Editing a minibinder against a Tritrichomonas foetus ADP-ribosylation factor family protein

Target sequence: MYDDIKLKVYDLGGNAKFRSVWTRYFAEIWGFIYVVDAADPERFEESKEQLRQMLEHKMLKGKPFIVVANKQDLPNAVNAEKLKKTFNLKSCKKATFVDASVTTIVDNKCNEGVSNAVSALIGKILTDFEKIGQRRVLDMREQEDIENKERAEKLARLQAKREEEEKAREQNESAHQEQTVDA

Starting binder, 65 residues: QSSPYEVEPDLEEMEPLFSAIANATDDPDNDAGAALFLLLLGPADADDDAGPGEYYFSYRVRRRQ

The predicted pose of the binder on its target:
């Protein structure tokens, strides 16, 4: 008998302007997929360093992930095995690296590689379900505390800004009154 | 190595995810050459309303005998 499991996927992209919000999700997730442009070796150091920094985050510890070596339809693309050796990260020793290409949209054979990797990732999550879940509850509480502190600090800054603007307005009104009163 | 779970995808239901992964590094504003997709698991009756950049899929799972 099969059970159905819903998988929700957040596509956070790679835009540098939004990377600071990535950490807000690390507490609640069960795993992740990191997609690399494998046909652009000039960017490998940045792709590697971003993954390395991300994996230092305590809330991702023990959470399984895969790395996708994308754009395998291009002649200069580095395959998954070589990309793993090139990244040479200790935190990636147990991670699955898998090939993907734009032809995965058109050719179902390429989809099988990614599909198998995602299915295996879910299998790992389920194998470690209680362990990940217990930490997830604790980490989500900690993340909520962090966000509450950030919200309180933002409100304090906005209130201080309003008080400065009100003082400036009062100073302008007082200076204006001195210019117009009994002059 | 192998999971004690049999995990069966619905390949048609996964096509939006495959498409998103295939195109994930094409954004000209992507300065690191990499993109991140985050996974949550939920109960089968979880809310199916998807926001921007959110995808929902169902997997069939059973414990291997």
């Amino acid at each position: 008998m099969y059970d159905d499991i819903k998988l929700k996927v957040y596509d956070l992209g790679g835009n540098a302007k939004f990377r600071s919000v990535w950490t807000r999700y690390f507490a609640e997730i069960w795993g992740f997929i990191y997609v690399v442009d494998a046909a652009d070796p000039e960017r490998f150091e940045e792709s590697k360093e971003q993954l390395r920094q991300m994996l230092e985050h305590k809330m991702l510890k023990g959470k399984p992930f895969i790395v996708v070596a994308n754009k395998q339809d291009l002649p200069n693309a580095v395959n998954a095995e070589k990309l793993k050796k090139t990244f040479n990260l200790k935190s990636c020793k147990k991670a699955t690296f898998v090939d993907a290409s734009v032809t995965t949209i058109v050719d179902n054979k390429c989809n099988e590689g990614v599909s198998n990797a995602v299915s295996a990732l879910i299998g790992k999550i389920l194998t470690d379900f209680e362990k990940i879940g217990q930490r997830r509850v604790l980490d989500m509480r900690e993340q909520e505390d962090i966000e509450n502190k950030e919200r309180a600090e933002k409100l304090a800054r906005l209130q201080a800004k309003r008080e400065e603007e009100e003082k400036a307005r009062e100073q302008n009104e007082s200076a204006h009154q001195e210019q117009t009163v009994d002059a | 190595q192998s999971s004690p779970y049999e995990v069966e995808p619905d390949l048609e239901e996964m096509e939006p995810l495959f498409s998103a992964i295939a195109n994930a590094t094409d954004d000209p504003d992507n300065d690191a050459g990499a993109a991140l997709f985050l996974l949550l698991l939920g109960p089968a009756d979880a809310d199916d309303d998807a926001g921007p950049g959110e995808y929902y899929f169902s997997y069939r799972v059973r414990r291997r005998q």

The binder's second strand pairs with two stretches of target backbone, Lys6 to Gly13 and Trp30 to Val35, and its third strand runs along target Asp3 to Val9. Its first strand and helix lie against the target helix spanning Asn111 to Thr127. All structures and binding changes here are computed, and none has been checked by measurement. Each candidate is compared with the parent sequence, the best design so far.

1. In comparison to the parent sequence, the binder carrying Phe18Trp, Glu54Gln and Tyr56Leu shows no change in predicted affinity. On the binder's helix, Trp18 trades target Asn111 for Ile105 and Val118. On its third strand, Gln54 replaces a salt bridge to target Lys8 with a hydrogen bond, while Leu56 loses its hydrogen bond to that lysine. The edits are set aside.

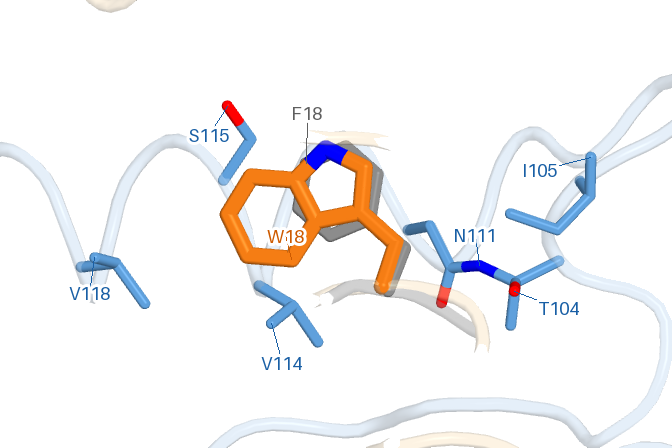
Phe18Trp beside target Ile105, Val114, Ser115 and Val118, with the old side chain gray, the new one orange and target residues blue. The close-ups each come from a single predicted structure, whose polar contacts are dashed; only those that persist from model to model count as bonds in the text.

2. The Glu8Met, Asp29Ser and Ala34Leu variant looks, by prediction, neither better nor worse than the parent sequence. Ala34, on the second strand, touches only target Tyr34, whereas leucine also reaches Arg19, Trp22 and Gln50. Met8, however, loses a hydrogen bond to target Tyr2, and binder Thr25 slips away from target Val35. Gains and losses may cancel, and nothing is kept.

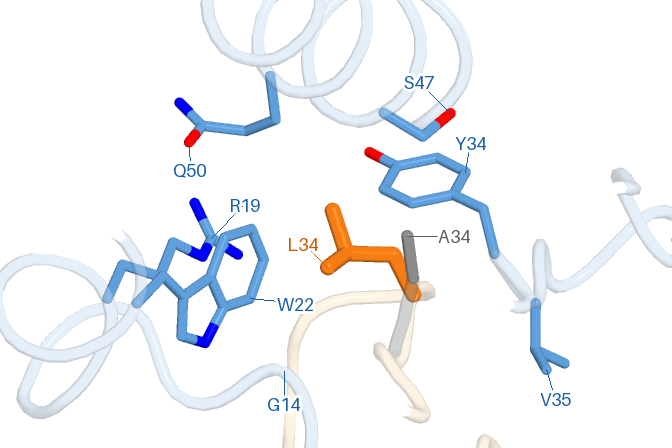
Ala34Leu among target Arg19, Trp22, Tyr34 and Gln50.

3. Think of Glu54Gln alone as a neutral edit for predicted binding. Removing the charge ends the salt bridge with target Lys8, leaving contact with Tyr10. That ion pair apparently contributes little, as is common where water competes for charged groups. Glu54 stays.

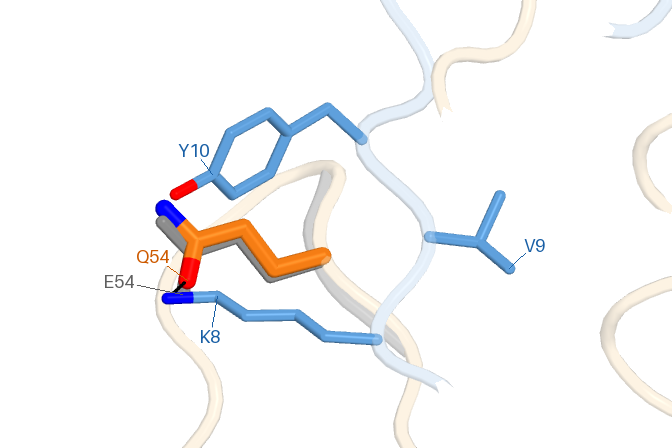
Glu54Gln near target Lys8 and Tyr10.

4. With Glu15His, the candidate matches the parent sequence in computed binding. This binder helix position only grazes target Ile105 and Asn111 as glutamate, and only Ile105 as histidine. It probably sits too far out to matter, and the parent is unchanged.

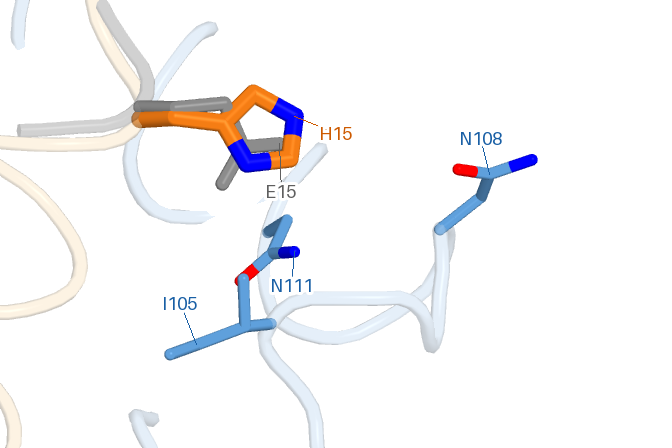
Glu15His near target Ile105 and Asn111.

5. The binder carrying Phe18Leu and Leu39Val shows about the same predicted affinity as its parent. Leu18 retains only target Val114. Val39 leaves target Leu7, Ile33 and Leu121 for Lys8, Tyr10, Glu28 and Ile29, the former partners of binder Leu40. This suggests that the second strand slides by one residue into a comparable fit. Neither edit is kept.

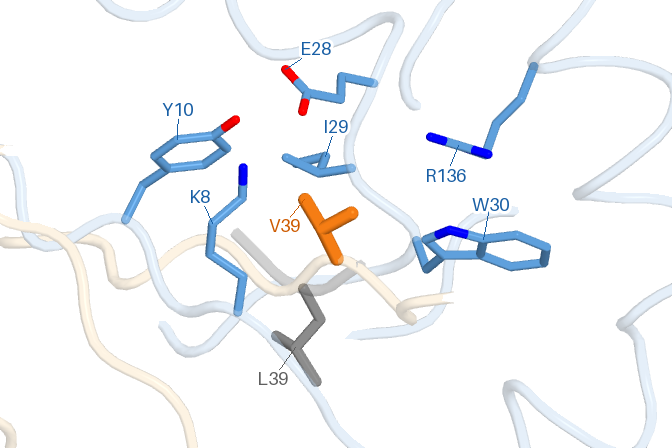
Leu39Val, with the old binder laid onto the new pose, near target Lys8, Tyr10, Glu28 and Ile29.

6. The Phe37Tyr and Phe57His variant looks like a worse binder in the prediction and is dropped. Both phenylalanines, on neighboring binder strands, rest against target Val9. Tyr37 loses that contact and its backbone hydrogen bond with target Ile33, while His57 stops packing against Leu7 and Val9. Polar groups probably suit this greasy patch poorly, though the two effects cannot be separated.

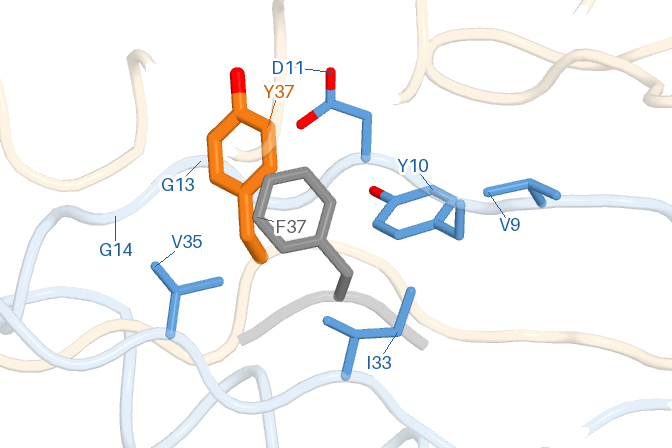
Phe37Tyr near target Val9, Asp11, Ile33 and Val35.

7. Think of Leu36Trp with Leu39Gln as a predicted downgrade to binding. Leu36 normally nestles against target Trp22, Phe32 and Met54, but tryptophan moves over to Val9 and Asp11. Gln39 abandons its own hydrophobic partners for target Lys8 and Tyr10. The strand seems to slide again, this time perhaps with too little nonpolar packing to compensate. Both leucines stay.

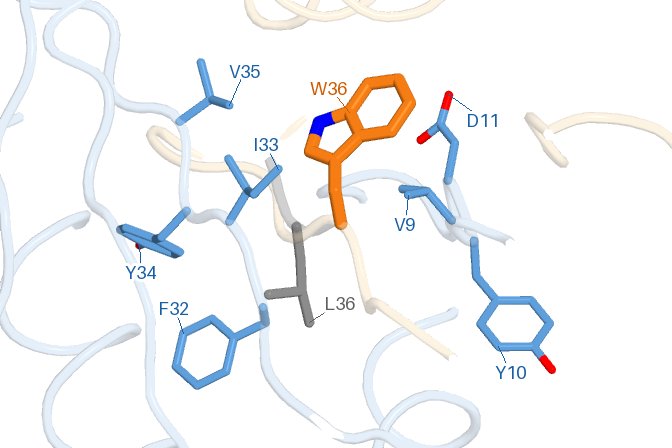
Leu36Trp near target Val9, Asp11 and Ile33.

8. With Asp29Thr, computed binding is level with the parent sequence. Aspartate in this binder loop hardly reaches target Asn15 and Ala16, whereas threonine forms a hydrogen bond to Asn15. The new bond may merely replace one with water, and the edit is not adopted.

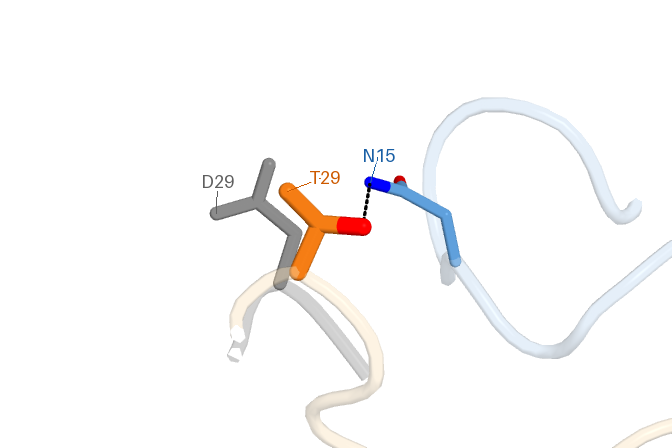
Asp29Thr beside target Asn15.

9. In comparison to the parent sequence, the binder carrying Phe18Trp alone shows no real change in predicted affinity. The larger ring again reaches target Ile105 and Val118, but binder Met14 loses its hold on Val118. Extra bulk seems to redistribute the packing without improving it, so Phe18 stays.

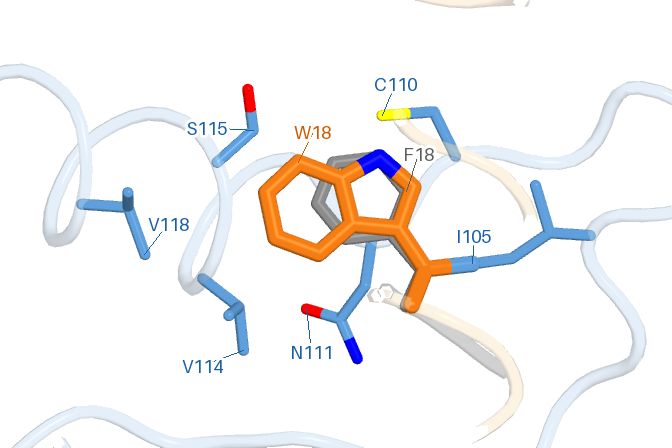
Phe18Trp among target Ile105, Val114, Ser115 and Val118.

10. The Pro9Tyr, Leu40Pro and Gly53Pro variant is predicted to bind worse and is discarded. Tyr9 gains a hydrogen bond to target Ser115, and Pro53 preserves the backbone bond with Asp11. Pro40, however, loses the strand pairing with target Lys8 and the packing against Tyr10, Glu28 and Ile29. Proline has no backbone NH to donate, making this mid-strand edit the likeliest cause.

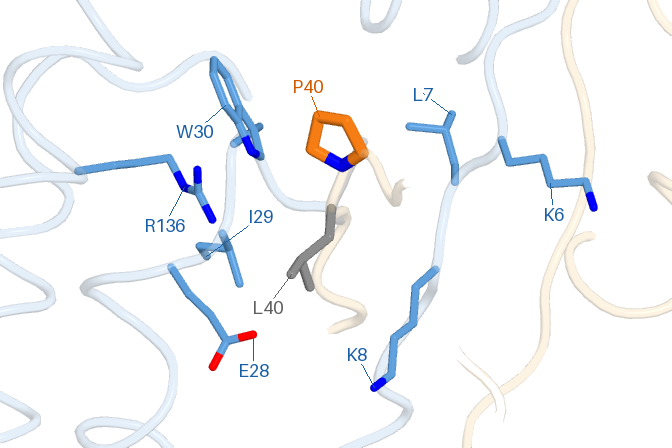
Leu40Pro near target Lys8, Glu28, Ile29 and Trp30.

11. Think of Leu41Met as neutral for predicted binding. This second-strand position keeps target Ile5 and Trp30 and exchanges Ile125 for Leu7. One flexible hydrophobic side chain apparently serves as well as the other, and the parent stands.

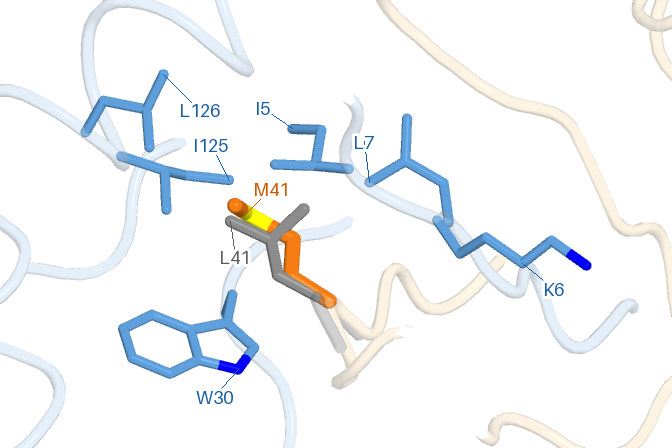
Leu41Met among target Ile5, Leu7, Trp30 and Ile125.

12. With Tyr56Phe, the candidate ties with the parent sequence in the prediction. The ring still lies against target Lys8, but the hydrogen bond disappears with the hydroxyl. That bond appears dispensable, though with nothing gained, Tyr56 remains.

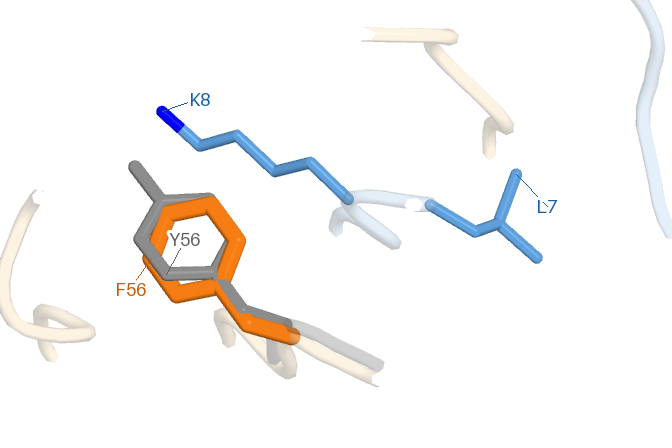
Tyr56Phe beside target Leu7 and Lys8.

13. The binder carrying Leu40Arg and Tyr59Phe shows a gain in predicted affinity and becomes the parent sequence. Arg40 keeps the backbone pairing with target Lys8 and lies against acidic Glu28, although the positive charges of Lys8 and Arg136 are close. On the third strand, Phe59 keeps target Leu7 and Ile122, adds Ile5 and gives up Val118 and Ser119. Shedding a hydroxyl may suit these nonpolar neighbors, but neither edit is tested alone.

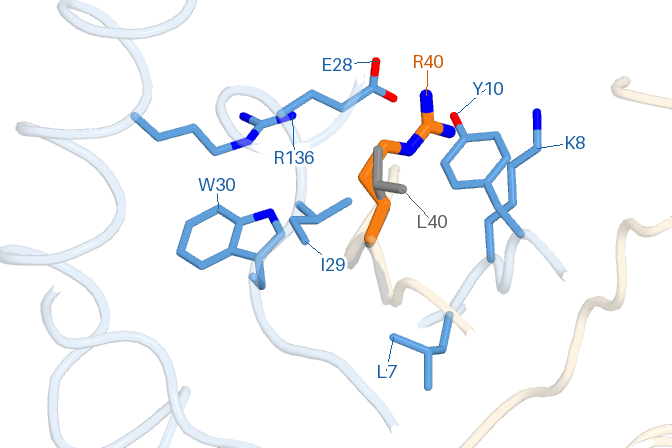
Leu40Arg near target Lys8, Glu28 and Arg136.

14. The Ala35Phe and Glu54Leu variant looks like a far worse binder than the new parent, as modelled, and is dropped. Phe35 keeps the backbone bond with target Val35 but brings a large ring against Gly13 and charged Asp11. Leu54 loses the salt bridge to target Lys8. Since Glu54Gln gives up that bridge at no evident cost, crowding at binder position 35 is the stronger suspect.

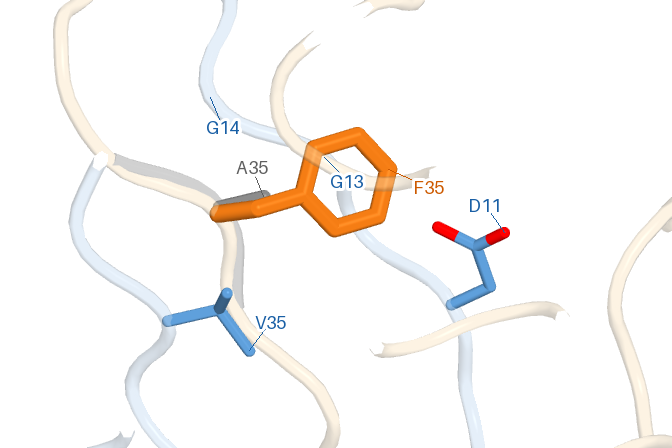
Ala35Phe beside target Asp11, Gly13 and Val35.

15. Think of Leu38Ala, Gly42Leu and Ser58Asn together as a predicted upgrade to binding, and all three carry forward. Ala38 lets go of target Tyr25 and Phe32 but retains Tyr10, Leu12 and Ile29. At the end of the same strand, Leu42 adds packing against target Lys6 and Lys8, whose long carbon stems can cradle a leucine. Asn58, like the serine before it, scarcely meets the target. The added packing is a plausible cause, but the credit belongs to the set.

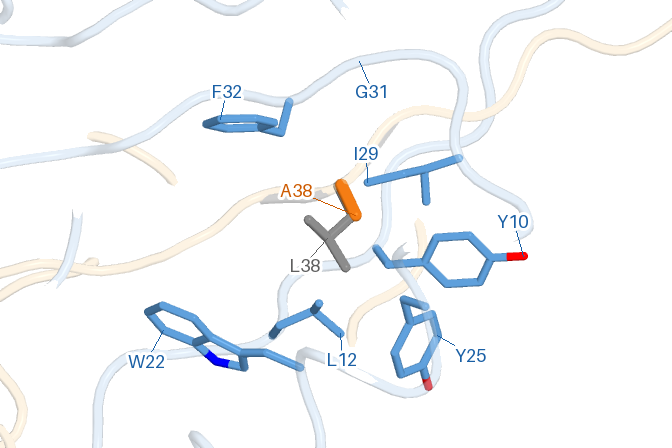
Leu38Ala near target Tyr10, Leu12, Tyr25, Ile29 and Phe32.

16. With Pro9Gly, the candidate outperforms the parent sequence in computed binding and replaces it. Neither residue in this binder loop does more than brush the target near Ser119. Nearby binder Val7, however, gains a backbone hydrogen bond to target Ser119. Glycine's flexibility may let the first strand settle closer.

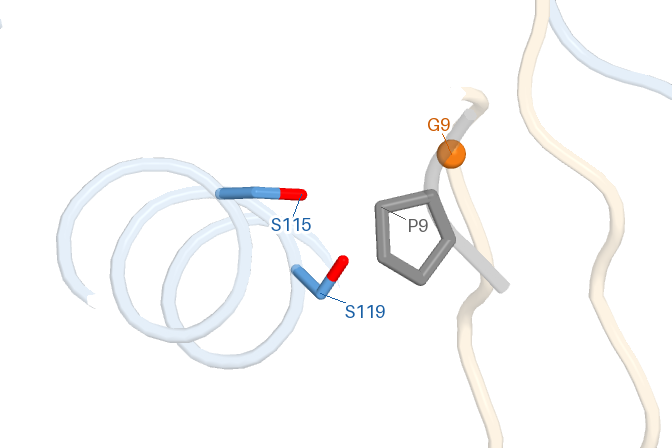
Pro9Gly near target Ser115 and Ser119.

17. In comparison to the parent sequence, the binder carrying Asp29Tyr, Gly33Asp and Ala35Leu shows a large loss of predicted affinity. Tyr29 loses a backbone bond with target Ala16, Asp33 presses against the like-charged target Asp37, and Leu35 meets Gly13 and Gly14. Binder Asp31 also loses its salt bridge to target Arg19. Larger side chains may pry this close-fitting region away, and none is kept.

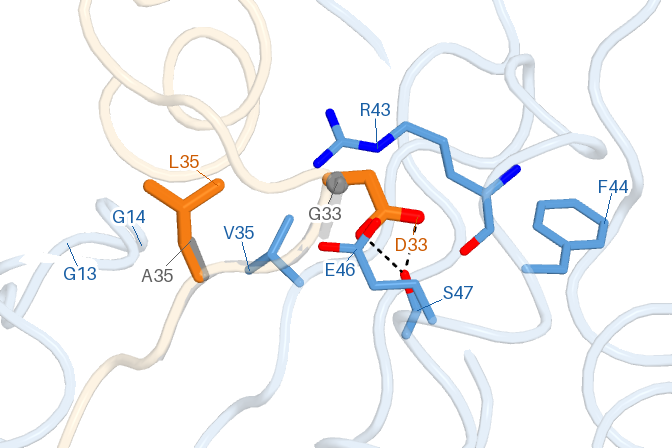
Gly33Asp and Ala35Leu near target Gly13, Gly14, Val35 and Arg43.

18. The Phe18Asn variant looks like a worse binder in the prediction and is set aside. Phenylalanine packs against target Asn111, Val114 and Ser115, which the short, polar asparagine hardly reaches. Since tryptophan is tolerated here, as is leucine alongside another edit, the position seems to need hydrophobic character more than one exact shape.

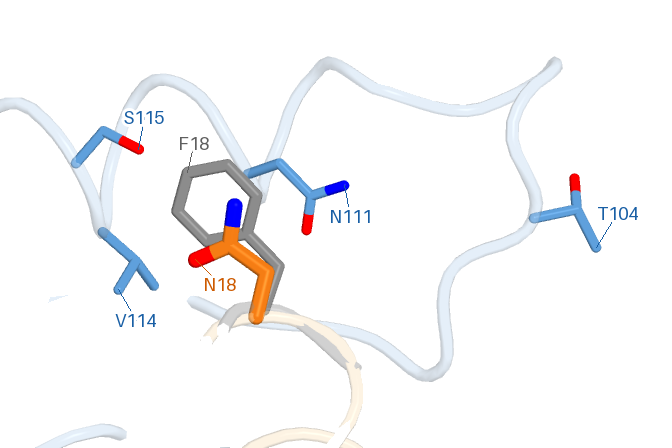
Phe18Asn near target Asn111, Val114 and Ser115.

The best design is candidate 16, which carries Pro9Gly, Leu38Ala, Leu40Arg, Gly42Leu, Ser58Asn and Tyr59Phe. It is predicted to bind far better than the starting binder, with a confidently modelled interface in which binder Arg40 now forms a salt bridge with target Glu28.

Final sequence: QSSPYEVEGDLEEMEPLFSAIANATDDPDNDAGAALFALRLLPADADDDAGPGEYYFNFRVRRRQ

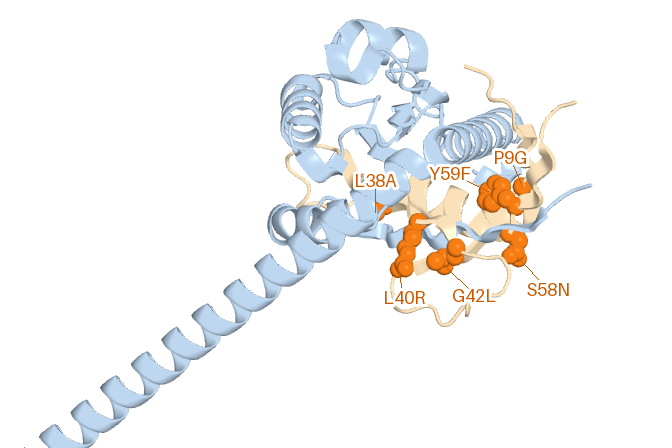
The whole final complex, with the target pale blue, the binder pale orange and side chains that differ from the start as orange spheres.

For this target, the predictions favor a binder whose second and third strands pair with the target's backbone and hold nonpolar side chains against it. Binder Leu36 sits against target Trp22, Phe32 and Met54, Phe37 and Phe57 cover target Val9, and Leu39 meets target Leu7, Ile33 and Leu121, although valine there is tolerated in a shifted pose. Binder positions 18 and 41 suit hydrophobic residues, with some freedom of shape.

The predictions also favor glycine at binder position 9 and, as sets, Arg40 with Phe59, and Ala38 with Leu42 and Asn58. Polar contacts from binder positions 54 and 56 to target Lys8 appear optional. The changes to avoid are a small polar residue at binder position 18 and, judging from combined edits, bulk at 33 and 35, tryptophan at 36 with glutamine at 39, more polar rings at 37 and 57, and proline within the paired second strand.